# Reading a Binding Site on YbeY, One Mutation at a Time

A proline stands out on this target's surface: rigid, exposed, and placed where a helical binder can lay several side chains against it. Around it lie greasy residues, and further off are charged ones, so the site asks for more than one kind of chemistry.

The target is the endoribonuclease YbeY from the Parcubacteria group, a member of a conserved bacterial family linked to RNA processing. The binder is a 94-residue minibinder. Every structure and every outcome here is computed; nothing has been measured at the bench.

Target sequence: MVKVEFTGKRPRGVSPDSVKAWVRRTCREAGERGDLRVDIAVTDDTAIRRLNRTYRGIDRTTDVLSFPYDEGPEFVLTGERGGTRHLGEIVISLPRVKVQARRDGRRVRDEFALMVVHGTLHLLGFDHETESDERRMFSLQQDILMGLGIL

Starting binder, the first parent sequence: MSEEEEEEEQHAAFEVAMALFSRYLAFNVELLREAMRTQPVTEEQIDRFFAAIKKDLEKRVARVGISNEEDREIYRGMRDLIDSARQEMLEKVR

Predicted complex (target, then binder):
Amino acid sequence: MVKVEFTGKRPRGVSPDSVKAWVRRTCREAGERGDLRVDIAVTDDTAIRRLNRTYRGIDRTTDVLSFPYDEGPEFVLTGERGGTRHLGEIVISLPRVKVQARRDGRRVRDEFALMVVHGTLHLLGFDHETESDERRMFSLQQDILMGLGIL
Amino acid sequence: MSEEEEEEEQHAAFEVAMALFSRYLAFNVELLREAMRTQPVTEEQIDRFFAAIKKDLEKRVARVGISNEEDREIYRGMRDLIDSARQEMLEKVR
Repeated sequence: MVKVEFTGKRPRGVSPDSVKAWVRRTCREAGERGDLRVDIAVTDDTAIRRLNRTYRGIDRTTDVLSFPYDEGPEFVLTGERGGTRHLGEIVISLPRVKVQARRDGRRVRDEFALMVVHGTLHLLGFDHETESDERRMFSLQQDILMGLGIL
Repeated sequence: MSEEEEEEEQHAAFEVAMALFSRYLAFNVELLREAMRTQPVTEEQIDRFFAAIKKDLEKRVARVGISNEEDREIYRGMRDLIDSARQEMLEKVR
């Protein structure tokens, strides 16, 4: 149902199955059904700094960037969206995750999961541009993390 | 920020973008292969399918830029890979 592809090094204690479970839970709690795909790139501060400057879609508060896809090439085959929906890509800076986890007294694994959940919600169209949107997104994020045993 | 630091950031972002694109390409080629096993797919559909993939590559490159000749060669290689995959698929419907 959910496929997750990784580029880069996962933090210690983070298995591929864990990441799939976090994305699947996020999609389910957000009301998304069907087969989904998310690509995750774990990188350093150098790459993410340039990407962040160029896109300007994500404030630096979370050190995660989300790049949603428009319609993919499969549209050519059917004339409509079908099959596995590729939500897009999430880019996470591992050094930033480690710094934030240490600062907050949290396991690196838990901080990374927060980034994955947060990034997935952004791919699903949630934002925090208004106070109402922020409350909705934050509430859902909290519920997901609690259900995962992260909070 | 020095020119050297800016070039390093641009190159690092380019590498991430190409790694992500490589996975995007592999995923979509497999999707097309599966579609061809289960339904008729025309040469026109194959051409448009790969045109959309190439358009996606151009968007990624435009977002991060190309800072040096090494990155330009990687970009050209990606275009060649798209064209090679396209030709392979076209040969299967002949």

The proline is the target's P73. In the starting model, the binder's N28, on helix 1, and F49, A52 and I53, on helix 2, all lean on it. Elsewhere, the binder's R23 pairs with the target's E5, its E9 with R49 and R53, and its R60 with E89. In each round, try guessing the answer before reading it.

## Round 1: L31->A

Q: L31 sits near the end of the binder's helix 1. What happens when this leucine is cut back to alanine?

A: A predicted gain, and the mutation joins the parent sequence. L31 rests on the target's E74, while A31 only grazes V76. A greasy leucine probably earns little from a charged glutamate, so trimming it may cost little. Nearby, the binder's L32 trades the target's L77 for F75.

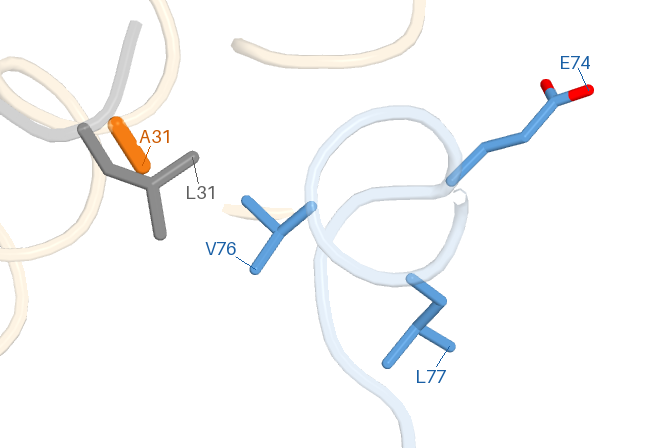
Close-up of L31->A, with the old side chain gray, the new one orange, and the target's E74, V76 and L77 blue. Only one of the repeated predictions is pictured each time, with dashes for its possible hydrogen bonds; the text counts only contacts that most of the models share.

## Round 2: R23->L

Q: R23 lies mid-helix 1. Can an uncharged leucine take the place of this arginine?

A: Computed binding goes down sharply, and the parent sequence stays as it is. R23 forms a salt bridge with the target's E5, and its side chain hydrogen-bonds to T7 and to the backbone of F6. With L23, the model no longer places the binder reliably. Leucine has no charge to offer E5, which is a likely part of the loss.

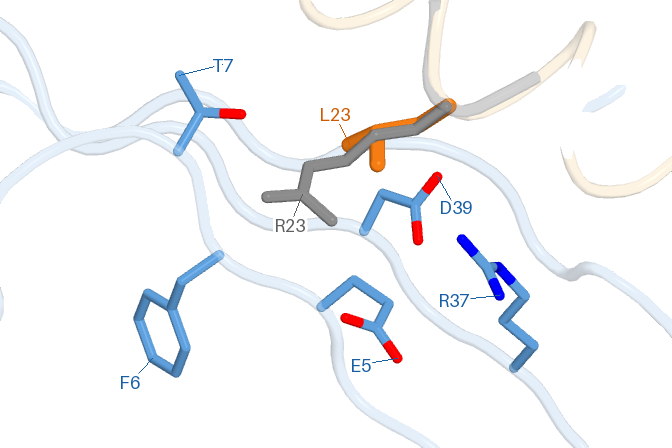
Close-up of R23->L, laid onto the earlier design's pose, with the target's E5, F6, T7, R37 and D39.

## Round 3: Q10->I/F49->Y

Q: Q10 is early in helix 1 and F49 is in helix 2. What do a greasier residue at 10 and an added hydroxyl at 49 do together?

A: The modelled interface improves, and both mutations are carried forward. I10 still lies against the target's R50, as Q10 does. Y49 keeps P73 but swaps F75 and V76 for L77. The side chains of the binder's Q39 and Q45 also gain hydrogen bonds to the backbone of the target's G79 and V76. The two mutations arrive together, so neither can claim the gain.

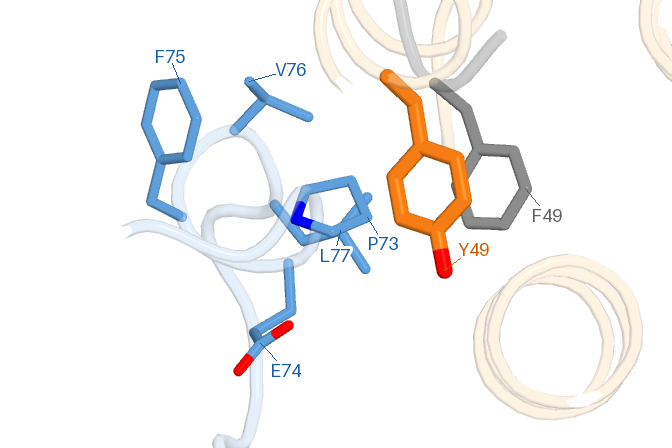
Close-up of F49->Y, with the target's P73, E74, F75, V76 and L77.

## Round 4: R23->L/Q39->K

Q: Leucine returns at position 23, this time with lysine at Q39, in the loop between the helices. How does the pair fare in the newer parent sequence?

A: It is predicted to weaken binding severely, so neither mutation is kept. The parent's R23 holds the target's E5, F6 and T7, and its Q39 bonds to the backbone of G79. In the variant, neither position has a contact that can be trusted. This pair alone cannot show how much of the damage belongs to K39.

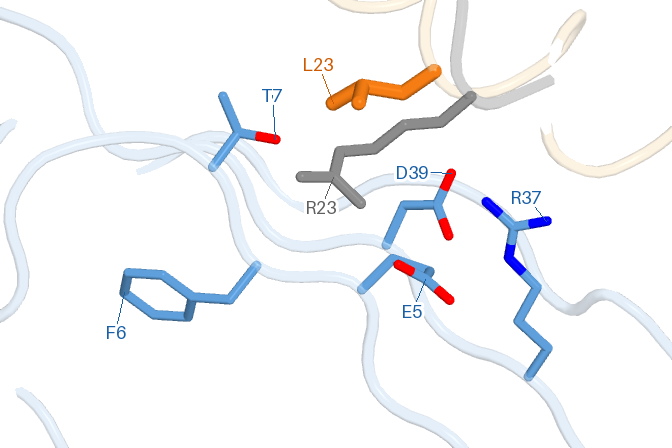
Close-up of R23->L, with the target's E5, F6, T7, R37 and D39.

## Round 5: R23->L

Q: What if Q39 is left alone and only R23 becomes leucine?

A: Predicted affinity is far lower, and the parent sequence is unchanged. L23 keeps only the target's D39, and the whole binder shifts. The binder's E9 loses its salt bridge with R49, I10 leaves R50, and A12 leaves A47. Losing the charged anchor to E5 may be what lets the binder slide.

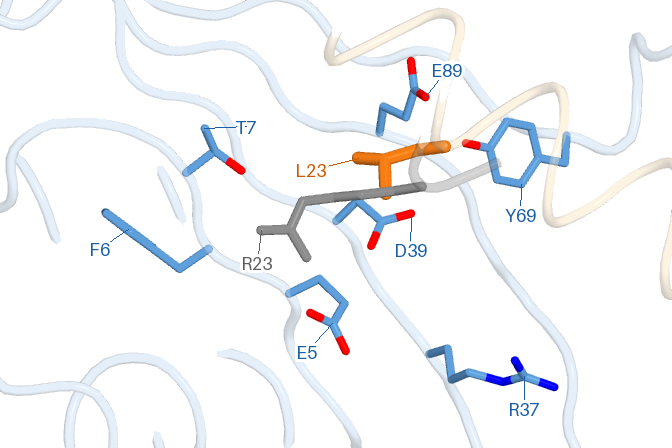
Close-up of R23->L, with the target's E5, F6, T7, R37, D39, Y69 and E89.

## Round 6: A17->E/V64->I

Q: A17, on helix 1, has no steady partner on the target, and V64 sits late in helix 2. What do a glutamate at 17 and a slightly larger greasy residue at 64 bring?

A: A predicted gain, and both mutations enter the parent sequence. E17 reaches the target's L51 and Y55 and hydrogen-bonds to Y55. V64 touches L51 and has a backbone hydrogen bond to R50; I64 gives these up and rests on T54. The new polar contact at 17 is a plausible help, but the mutations are not separated.

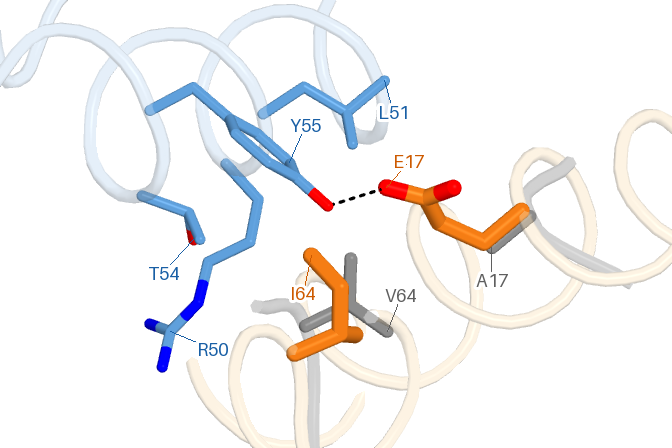
Close-up of V64->I and A17->E, with the target's R50, L51, T54 and Y55.

## Round 7: L20->M

Q: L20 is in the middle of helix 1. Does methionine, similarly greasy but more flexible, serve as well?

A: The modelled interface deteriorates, and L20 stays. Leucine touches the target's A41 and E89; methionine keeps E89 and exchanges A41 for V91. The contact count hardly changes, and R23 even regains its hydrogen bond to T7, so the contacts do not really explain the loss.

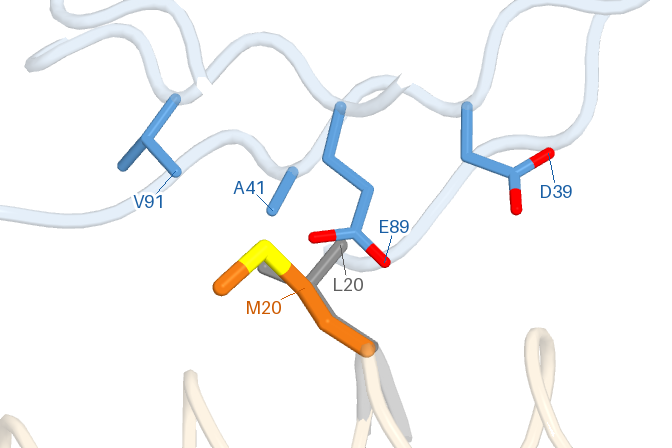
Close-up of L20->M, with the target's D39, A41, E89 and V91.

## Round 8: F27->V/R63->F

Q: F27 is on helix 1 and R63 on helix 2. What follows when the first loses its ring and the second gains one?

A: Computed binding goes down, and neither mutation is kept. V27 holds the target's R37 and H86 but loses T84, as might be expected from a smaller side chain. F63 still meets Y55, just as R63 does. In the loop, Q39 loses G79 and V41 loses L77. The blame cannot be divided between the two mutations.

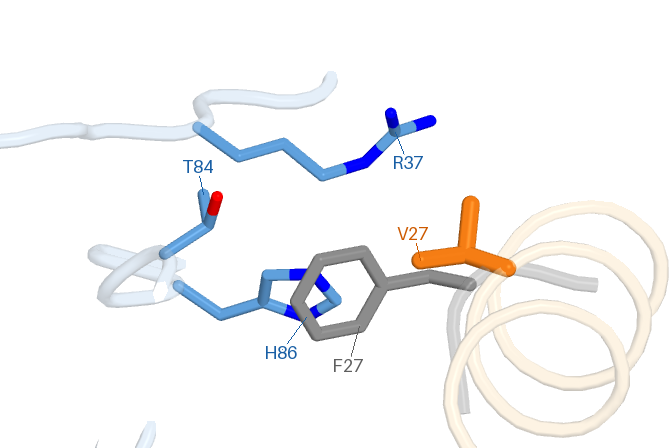
Close-up of F27->V, with the target's R37, T84 and H86.

## Round 9: A19->G/R23->L/A52->F/R63->A

Q: Leucine appears at 23 again, now with glycine at 19 on the same helix, and with phenylalanine at 52 and alanine at 63 on helix 2. What does this set of four do?

A: It is predicted to strengthen binding, and all four mutations are carried forward. R23's salt bridge with the target's E5 is gone, but L23 now lies along E5, F6, T7 and D39, and its backbone hydrogen-bonds to R37. F52 keeps P73 and F75 and adds G72; A63 still meets Y55; G19 mostly lets go of T7. The same leucine fails in earlier parents, so its surroundings seem to matter, though the contacts do not show which change makes room for it.

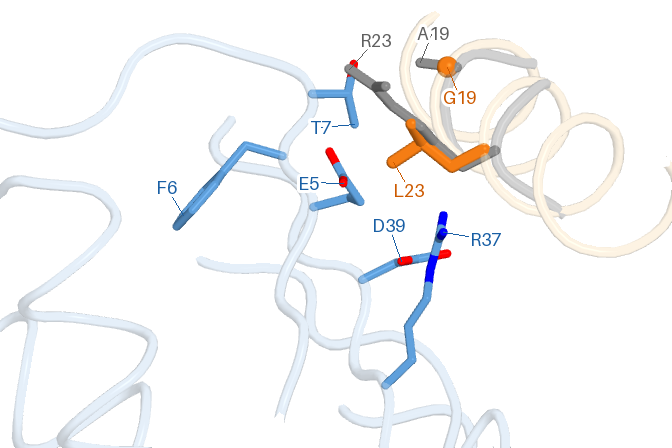
Close-up of R23->L and A19->G, with the target's E5, F6, T7, R37 and D39.

## Round 10: V16->A/L23->E/Q39->L/V41->W

Q: Two mutations fall on helix 1, at 16 and 23, and two in the loop, at 39 and 41. Can the interface absorb them all?

A: Predicted affinity is far lower, and the parent sequence stands. V16 touches the target's T43, L51 and V91, L23 lines the strand residues, Q39 bonds to G79, and V41 covers L77. None of these contacts is reliably modelled in the variant. E23 would sit near the acidic E5 and D39, so repulsion may contribute, but four mutations share the result.

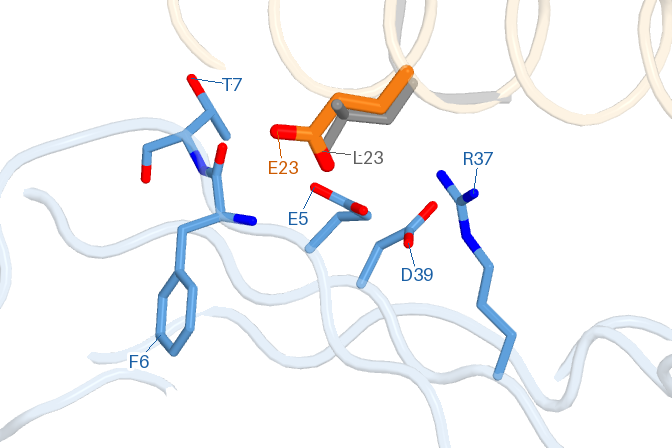
Close-up of L23->E, laid onto the earlier design's pose, with the target's E5, F6, T7, R37 and D39.

## Round 11: E6->I/N28->W

Q: E6 opens helix 1 and N28 lies near its other end. What do a lost charge and a large new ring add up to?

A: Predicted affinity holds about level, and the parent sequence is kept. I6 gives up E6's salt bridge with the target's R50. W28 widens N28's contact with P73 to include G72 and E74. A loss and a gain may offset each other, though the pair leaves that untested.

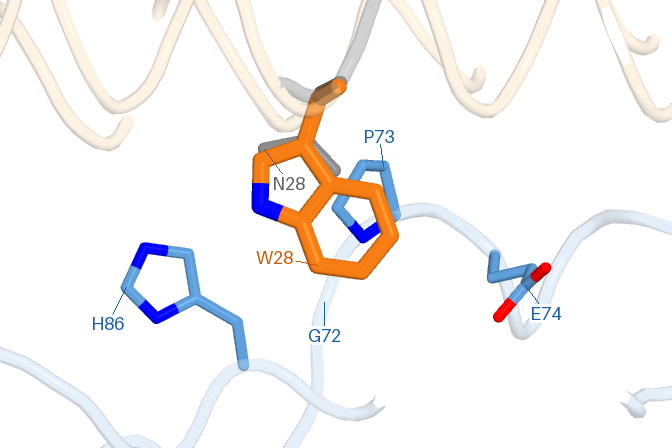
Close-up of N28->W, with the target's G72, P73, E74 and H86.

## Round 12: I10->M/G19->A

Q: Both mutations are on helix 1, and the second restores the alanine of the starting design. Do they move the prediction?

A: Computed binding stays about where it is, and neither mutation is adopted. M10 has a looser hold on the target's R50 than I10. A19 touches T7 again, while L20 and L23 lose it. These small exchanges fit a flat result.

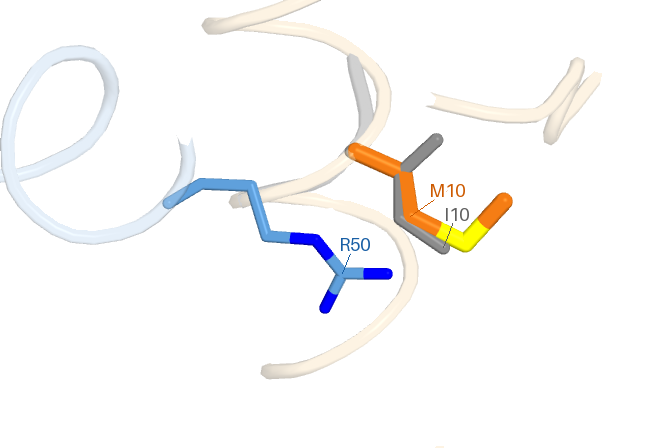
Close-up of I10->M, with the target's R50.

## Round 13: F27->Y/F52->W

Q: Here one aromatic replaces another on each helix. Does the choice of ring matter?

A: There is no clear predicted change, so the parent sequence remains. Y27 keeps the target's R37 and H86 and trades T84 for P73. W52 keeps G72 and P73, swaps F75 for V76, and adds a hydrogen bond to E71. Elsewhere, Q39 loses its bond to G79. Aromatic character survives at both positions, which may be why little shifts.

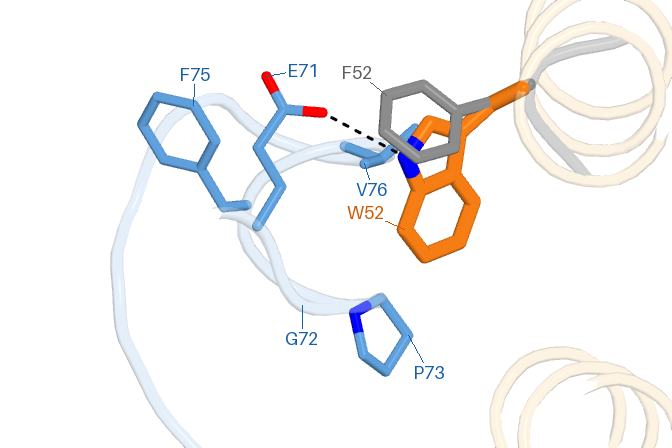
Close-up of F52->W, with the target's E71, G72, P73, F75 and V76.

## Round 14: F52->Y

Q: What does a lone hydroxyl do at position 52 on helix 2?

A: The modelled interface is about as good as before, and F52 stays. Both rings touch the target's G72, P73 and F75. The hydroxyl finds no new partner, which fits the even result.

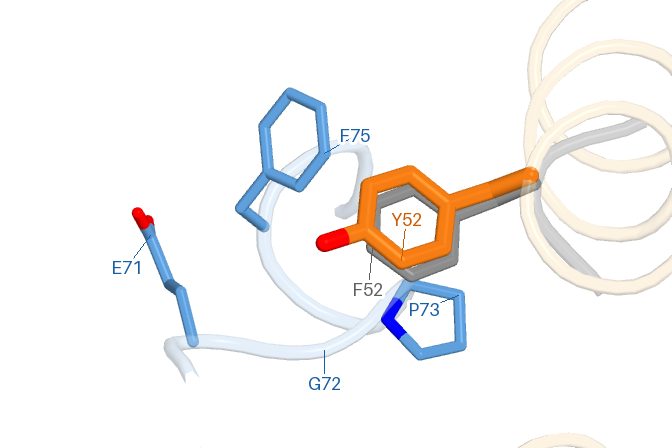
Close-up of F52->Y, with the target's E71, G72, P73 and F75.

## Round 15: A13->R/Q39->L

Q: A13 is a small residue on helix 1, and Q39 is in the loop. What happens when the first becomes long and positive and the second loses its polar group?

A: A large predicted loss, and the parent sequence is unchanged. A13 nestles against the target's R50 and L51, and Q39 bonds to the backbone of G79; neither contact is dependable in the variant. An arginine beside R50 would bring bulk and like charge, a likely problem, but L39 changes at the same time.

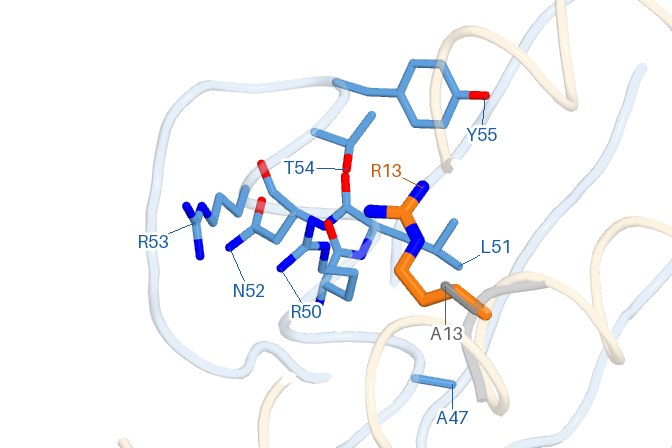
Close-up of A13->R, laid onto the earlier design's pose, with the target's A47, R50, L51, N52, R53, T54 and Y55.

## The design that comes out ahead

The best design overall is the one formed in round 9. Its predicted gain over the starting binder is large, and its modelled interface is confident. Whether it binds in reality is unknown.

Final binder: MSEEEEEEEIHAAFEVEMGLFSLYLAFNVEALREAMRTQPVTEEQIDRYFAFIKKDLEKRVAAIGISNEEDREIYRGMRDLIDSARQEMLEKVR

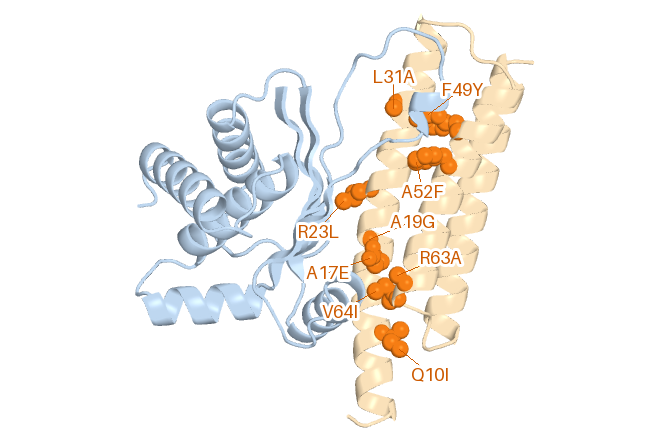
The whole final complex, with the target pale blue, the binder pale orange, and side chains that differ from the start shown as orange spheres.

## What this target wants from a binder

Around the target's P73, the predictions favor aromatic side chains from helix 2. At binder position 52, phenylalanine, tyrosine and tryptophan come out about level, though tryptophan is tried only alongside F27->Y. Phenylalanine replaces alanine there within a winning set of four. Tyrosine at 49 also suits the patch, with its credit shared with I10.

Along the strand residues E5 to T7 and D39, position 23 depends on context. Arginine serves the early parents through charge and hydrogen bonds, and leucine alone fails there. Leucine succeeds only in the later parent, with three companion mutations. Glutamate appears only in a failing set, and the acidic neighbors give reason for caution.

In the middle of helix 1, the predictions favor leucine over methionine at 20, the cleanest comparison here. An aromatic at 27 looks sensible: tyrosine holds level in a pair, while valine appears in a losing one. Near the target's R50, small A13 is worth keeping, and glutamates at 6 and 9 supply matching charge, although losing E6 is tolerated in one pair.

In the loop, Q39 reaches the backbone of G79. Its replacements, lysine and leucine, occur only in failing combinations, so keeping glutamine is prudent rather than proven. Above all, the predictions favor testing a mutation again when its surroundings change.